Designing an antibody against a Bacillota SDR family oxidoreductase

This site posed a mixed chemical problem: an exposed strand offered backbone hydrogen bonds and nonpolar side chains, while the helices around it presented acidic patches and a cluster of lysines. The target was an SDR family NAD(P)-dependent oxidoreductase from Bacillota, possibly just one domain of it, and the binder was an antibody Fv. All structures and binding effects here were computed and would need experimental confirmation.

Target sequence: MKNILITGAANGIGYYLARQLLSEGYNVTVLDLKTDNLSSLCEEYDSLFSLTCDVRDLKQMEICVSKSVKKYGSIDCAVHNA

Starting design: VH: QVQLVQSGAEVKKPGSSVKVSCKASGGIFRALDISWVRQAPGQGLEWMGWISIAEDETNYAQKFQGRVIITADESSNTAYMELNSLKSEDTAVYYCAKVYSNQYDVKLDPIFRFFNIWGQGTMVTVSS VL: DIVLTQTPLSLPVSLGDQASISCRSSQSLLHSNGNNYLHWYLQKPGQSPKLLIYKASNRASGVPDRFSGSGSGTDFTLKISRVEAEDLGVYFCSQSVHNPPVTFGAGTKLELK

HC and LC mark the antibody's heavy and light chains, each numbered sequentially; residues without a chain label belong to the target. At the start, HC CDR-H3 paired with the strand at Ser50 and Thr52, while HC Glu55 and HC Lys98 formed salt bridges at the flanks.

1. The opening round combined HC A31E, S101Q and Y104A. HC Ala31 had packed on Lys71 and Tyr72, HC Ser101 had grazed Phe49 and Lys71, and HC Tyr104 had covered Phe49 and Leu51. The predicted result was a large setback. No reliable pose emerged; removing the aromatic cover may have contributed, although no mutation was isolated.

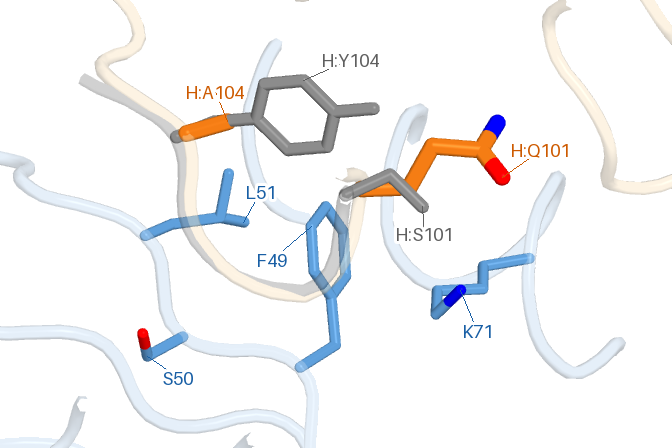
HC Y104A and S101Q near Phe49, Ser50, Leu51 and Lys71, with old side chains gray, new ones orange and target residues blue. Throughout, dashed lines are the polar contacts of just the one model drawn; the discussion ignores those that don't recur across predictions.

2. Next came HC L32M, D105P and V106L. HC Leu32 had made no steady contact, HC Asp105 had touched Thr52, and HC Val106 had paired with the Thr52 backbone while nestling against Cys53, Gln60, Ile63 and Cys64. Predicted affinity decreased relative to the running best. HC Pro105 lost contact and HC Leu106 only brushed Thr52 and Gln60, suggesting that proline or the longer side chain disturbed strand pairing.

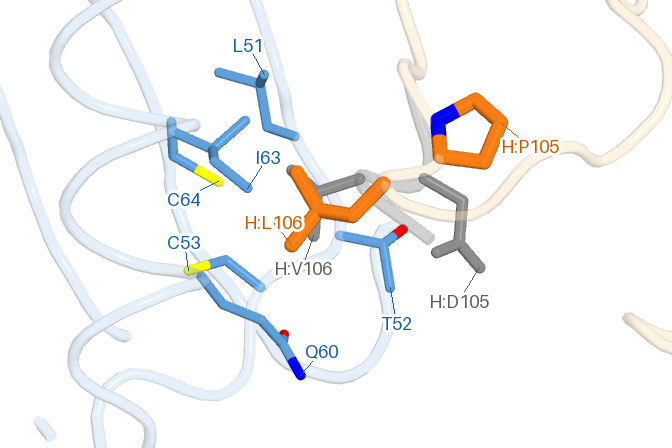
HC V106L and D105P near Thr52, Cys53, Gln60, Ile63 and Cys64.

3. HC L32A and A54L accompanied HC Y104F, which took the hydroxyl off the ring covering Phe49 and Leu51. HC Leu32 had been free of the target, and HC Ala54 had skimmed Lys70 and Lys71. Modelled affinity fell. HC Phe104 kept its contacts and HC Leu54 packed on both lysines, but HC Arg30 lost its bond to Lys70 and HC Glu55 its bridge to Lys67, possibly through crowding.

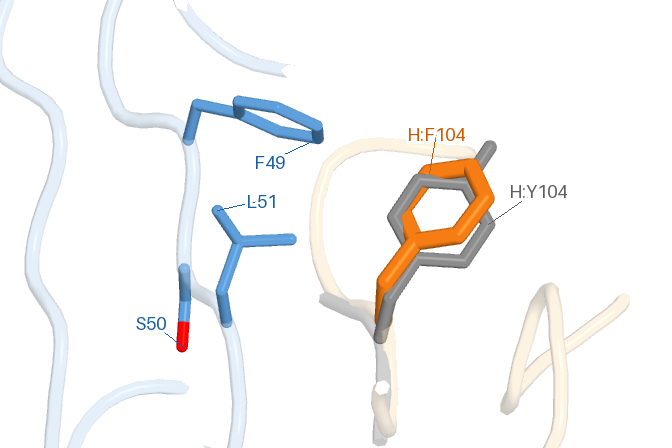
HC Y104F beside Phe49, Ser50 and Leu51.

4. This round tried HC N102T, HC D109S and LC N35T. HC Asn102 had hydrogen-bonded to the backbone of Cys42, Tyr45 and Leu48; HC Asp109 had lacked steady contacts, and LC Asn35 had barely reached Asp36. Applied to the running best, the mutations were predicted to disfavor binding. HC Thr102 still touched Cys42 and Ser50 but lost the amide's bonds, a plausible cost.

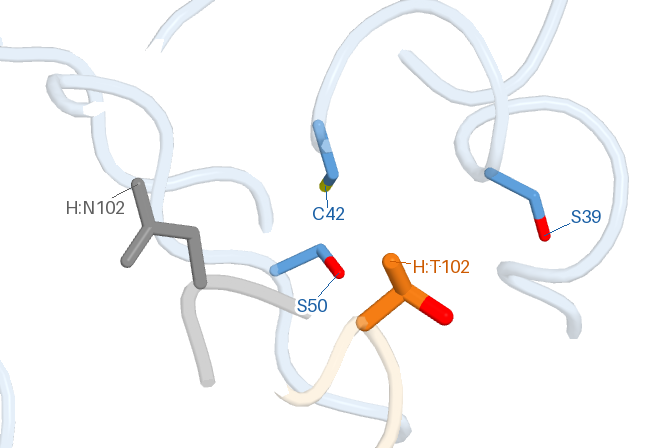
HC N102T near Ser39, Cys42 and Ser50, with the old binder laid onto the new pose.

5. HC G27D, Y100L and N102M altered a noncontacting glycine, a tyrosine that had packed on Cys42 and Glu43 and bonded to the Ser39 backbone, and the same asparagine. The modelled interface was plausibly as stable as before, and the running best stayed. HC Leu100 and HC Met102 packed on the helix without hydrogen bonds. New contacts, including LC Asn35 with Asp36 and LC Tyr54 with Ser39, may have compensated.

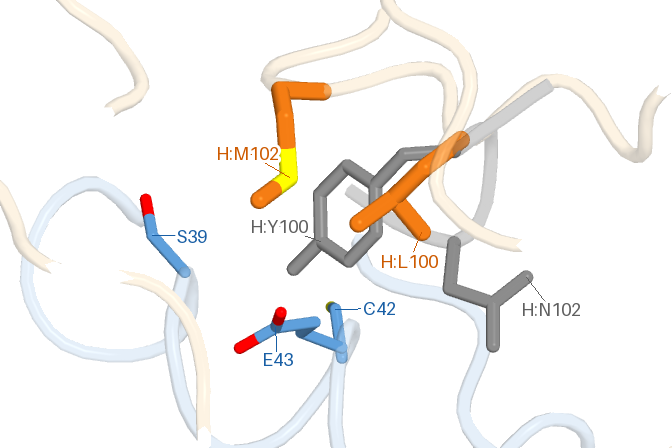
HC N102M and Y100L near Ser39, Cys42 and Glu43, with the old binder laid onto the new pose.

6. HC G27S, at the noncontacting glycine, joined HC Y104P and V106F, at the residues paired with Ser50 and Thr52. The prediction was a setback. The pose shifted, HC Pro104 gave up Phe49, Leu51 and Ser50, and HC Phe106 packed without its backbone bond. Proline lacks a backbone NH, which probably undermined the pairing.

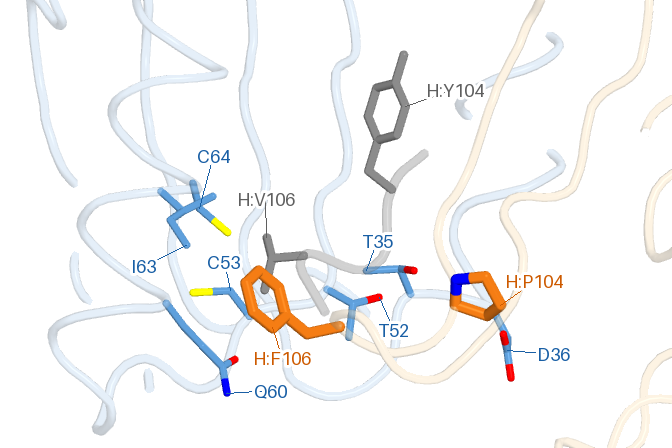
HC V106F and Y104P near Thr52, Gln60, Ile63 and Cys64.

7. HC I28V shortened a side chain resting on Tyr72, and HC K98R changed the partner of Asp46. Predicted affinity was maintained, so neither was kept. HC Val28 made only glancing contacts, while HC Arg98 preserved the salt bridge, suggesting that either positive side chain could serve.

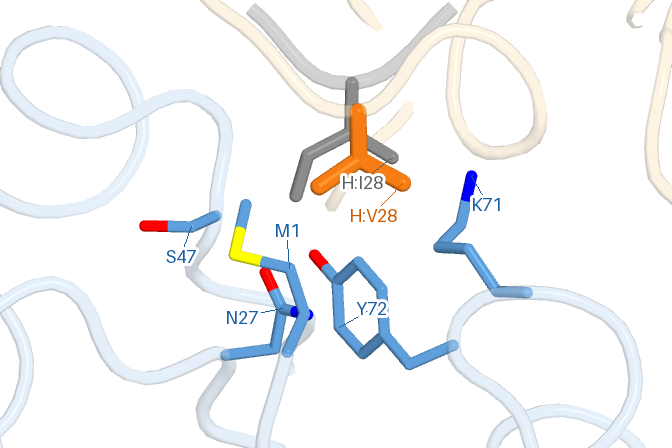
HC I28V near Asn27, Lys71 and Tyr72.

8. HC R30D and Q103R followed. HC Arg30 had bonded to the Lys70 backbone, and HC Gln103 to Ser39 and the Thr35 backbone. With this pair, predicted affinity fell sharply. No dependable pose remained. Aspartate could not donate arginine's hydrogen bond, and arginine may have been too large for the glutamine's niche.

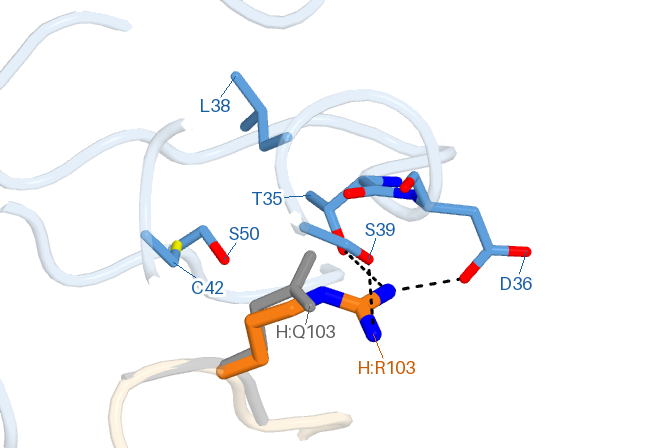
HC Q103R near Thr35, Ser39, Cys42 and Ser50.

9. HC P110F, LC N35Y and LC V97L came together. Of the old residues, only LC Asn35 had approached the target, grazing Asp36. The set was predicted to favor binding strongly and became the running best. LC Tyr35 packed on Asp36, probably thanks to its longer reach. The other replacements made no steady contact, but could have helped shape the loops.

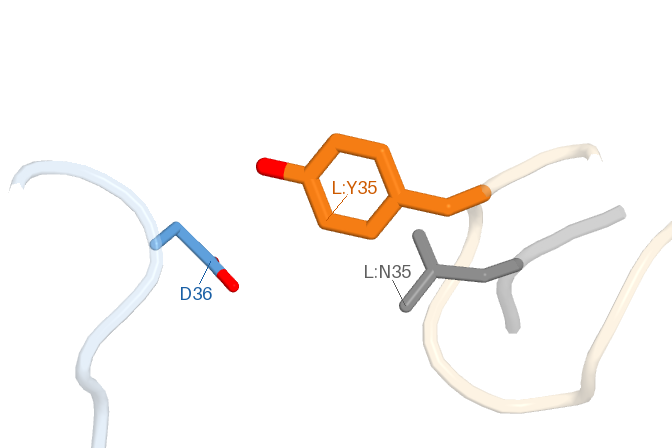
LC N35Y beside Asp36.

10. HC R30Y, N102G and D105Y replaced residues touching, respectively, Lys70, the backbone around Asp46 and Leu48, and Thr52. The interface was predicted to be far less stable. No trustworthy pose was found. Glycine removed the amide and may have loosened CDR-H3, though either tyrosine could have shared responsibility.

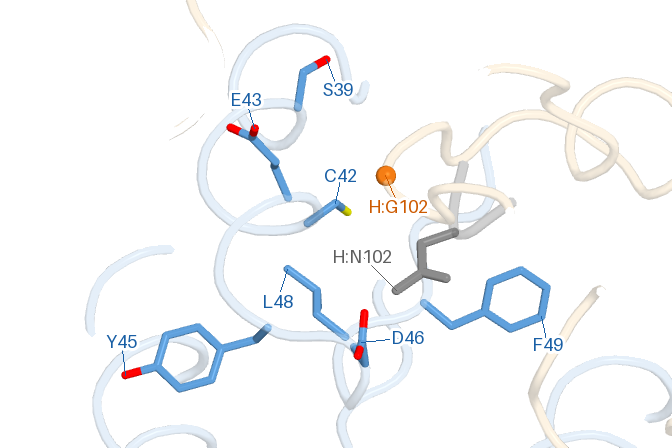
HC N102G near Cys42, Tyr45, Asp46 and Leu48, with the variant laid onto the earlier design's pose.

11. HC Y100G, N102D and V106R changed the ring on Cys42 and Glu43, the backbone-binding amide, and the valine against Ile63 and Cys64. In summary, the model indicated a severe setback. The pose was uncertain; lost packing and new charges beside carbonyls and nonpolar groups were all plausible causes.

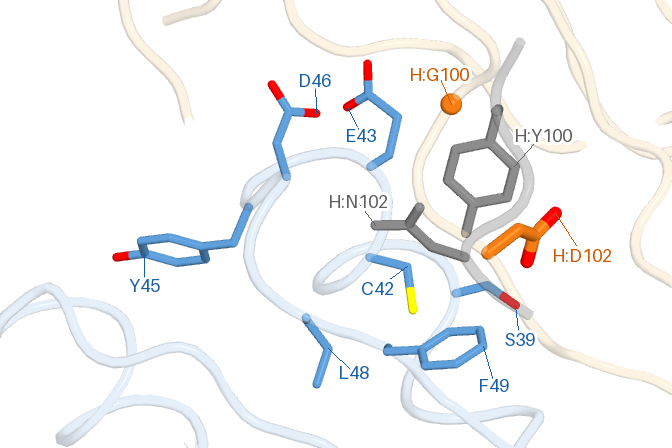
HC N102D and Y100G near Cys42, Glu43, Asp46 and Leu48.

12. HC Y100F removed the hydroxyl bonded to Ser39, and LC S61N enlarged a CDR-L2 residue whose backbone had bonded to Glu43. Predicted affinity increased, making this the running best. HC Phe100 retained the packing, LC Asn61 added hydrogen bonds to Ser40 and packing on Ser40 and Glu43, and LC Tyr54 bonded to Glu43. These gains apparently outweighed the lost bonds to Ser39.

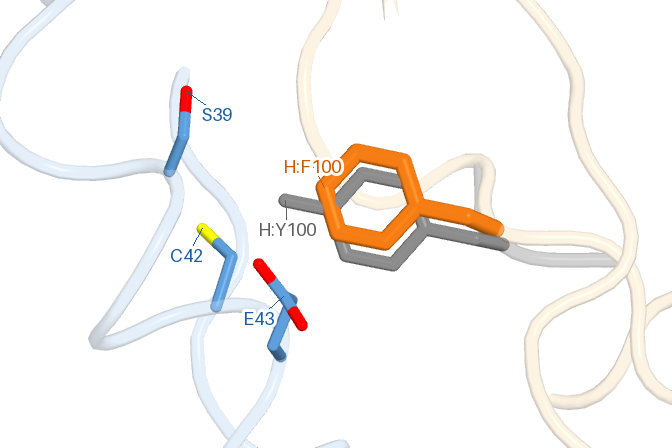
HC Y100F beside Ser39, Cys42 and Glu43.

13. HC I28F, A31P and N102D came next. HC Ile28 had by now been resting on Ser47, HC Ala31 on Lys71 and Tyr72, and HC Asn102 had bonded to the Asp46 and Leu48 backbone. Computed affinity dropped steeply. HC Phe28 touched Met1 and HC Pro31 kept the alanine's contacts, while HC Asp102 turned to Ser39. A carboxylate cannot donate hydrogen bonds to carbonyls, which likely contributed.

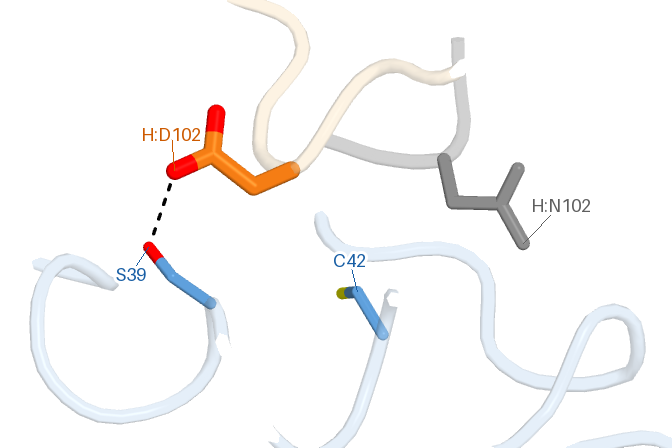
HC N102D near Ser39 and Cys42, with the old binder laid onto the new pose.

14. HC F100P, LC Y35F and LC N61D revisited retained mutations. HC Phe100 had covered Cys42 and Glu43, LC Tyr35 had gained a hydrogen bond to Asp36, and LC Asn61 had held Ser40 and Glu43. The combination was predicted to disfavor binding. All the replacements lost steady contact, consistent with a missing ring, a missing hydroxyl and repulsion from Glu43, respectively.

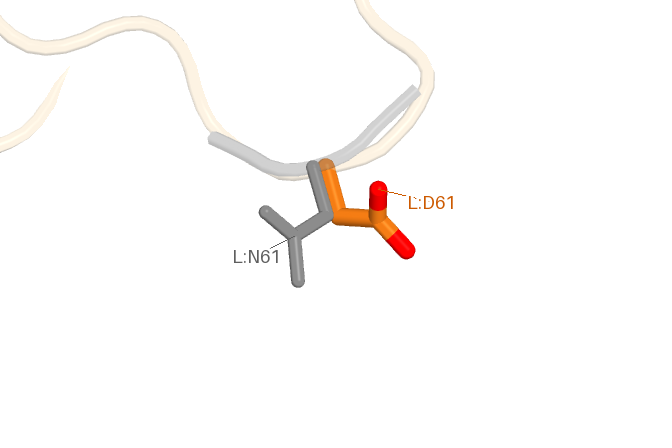
LC N61D, with the old binder laid onto the new pose and no target residue close enough to be drawn.

15. HC E55D, HC K107R and LC N61H altered the glutamate bridging Lys67 and Lys70, a lysine skimming Thr52 and Gln60, and the asparagine on Ser40. The modelled interface was plausibly less stable. HC Arg107 packed on Gln60, but the shorter HC Asp55 reached only Lys70, and LC His61 exchanged Ser40 for packing on Glu44. The lost polar contacts probably mattered more.

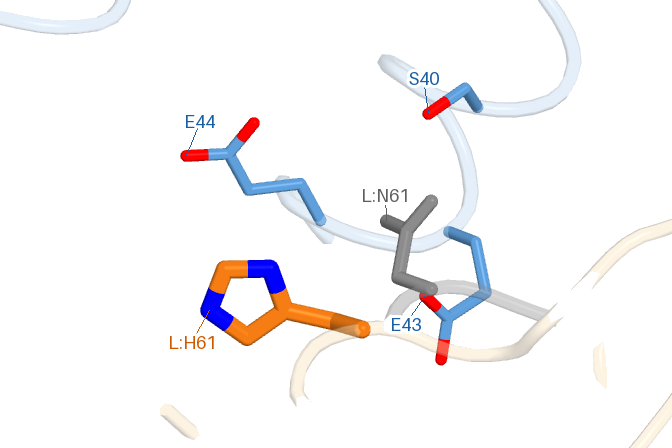
LC N61H near Ser40, Glu43 and Glu44.

16. HC A54T, LC Y35H and LC Y54R changed residues that had touched, respectively, Lys70, Asp36, and Ser39 with Glu43. The predicted change was neutral, and none was kept. HC Thr54 stayed on Lys70, LC His35 bonded to Asp36, and LC Arg54, in the framework, formed a salt bridge with Glu43. Losing the HC Glu55 bridge to Lys67 may have offset that gain.

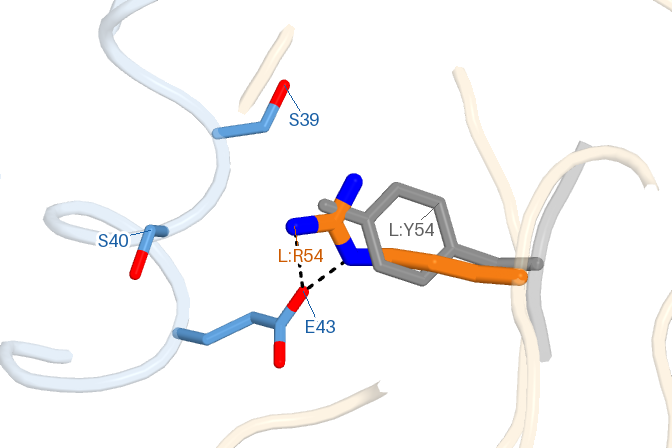
LC Y54R near Ser39, Ser40 and Glu43.

17. HC F112T, HC N116R and LC N58T all replaced residues without steady target contacts. Predicted affinity increased over the running best, and the mutations were kept. HC Arg116 and LC Tyr54 gained packing on Glu43, while neither threonine engaged the target. Positive charge near this acidic helix may have helped, although the arginine showed no salt bridge and was not tested alone.

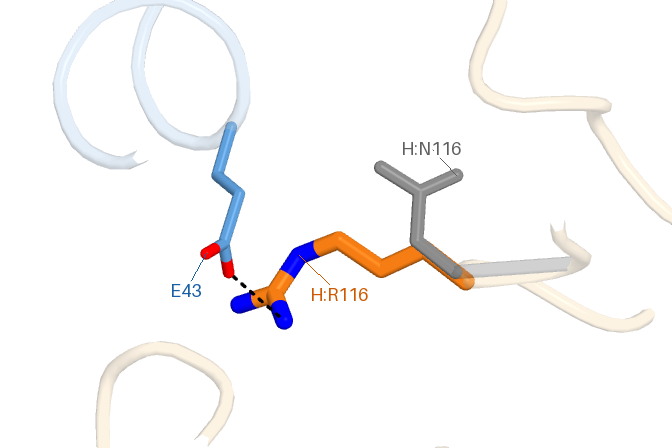
HC N116R beside Glu43.

The best design overall came from round 17 and carried HC Y100F, P110F, F112T and N116R with LC N35Y, N58T, S61N and V97L. It was predicted to bind far better than the start, with a confidently modelled interface.

Final design: VH: QVQLVQSGAEVKKPGSSVKVSCKASGGIFRALDISWVRQAPGQGLEWMGWISIAEDETNYAQKFQGRVIITADESSNTAYMELNSLKSEDTAVYYCAKVFSNQYDVKLDFITRFFRIWGQGTMVTVSS VL: DIVLTQTPLSLPVSLGDQASISCRSSQSLLHSNGYNYLHWYLQKPGQSPKLLIYKASTRANGVPDRFSGSGSGTDFTLKISRVEAEDLGVYFCSQSLHNPPVTFGAGTKLELK

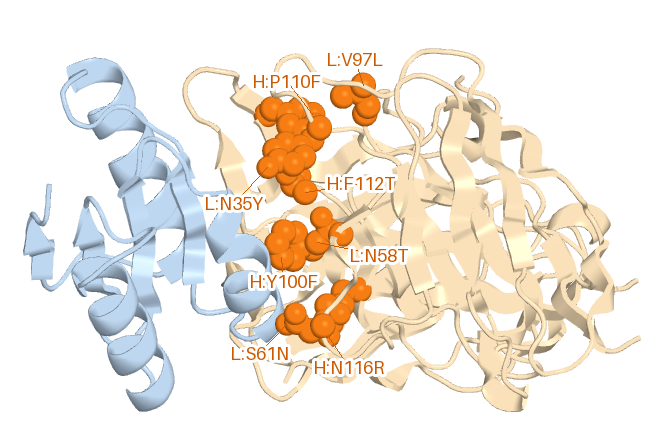
The final complex, with the target pale blue, the binder pale orange and side chains that differ from the start as orange spheres.

The predictions favored an intact CDR-H3 pairing with Ser50 and Thr52, with an aromatic ring at HC 104 over Phe49 and Leu51 and a compact valine at HC 106 against Ile63. Neutral amides suited HC 102 and 103, although methionine at HC 102 was tolerated in one combination. On the flanks, they favored arginine at HC 30, glutamate at HC 55 to span Lys67 and Lys70, and a positive residue at HC 98 for Asp46.

The predicted gains accompanied fuller coverage of the helix from Asp36 to Glu43: a hydrogen-bonding ring at LC 35, asparagine at LC 61, phenylalanine at HC 100 and arginine at HC 116. The predictions argued against proline in the pairing segment, larger residues at HC 106, loss of packing at HC 100 or 104, and aspartate at HC 102 or LC 61. Because the mutations came in groups, each single-position preference remained an inference.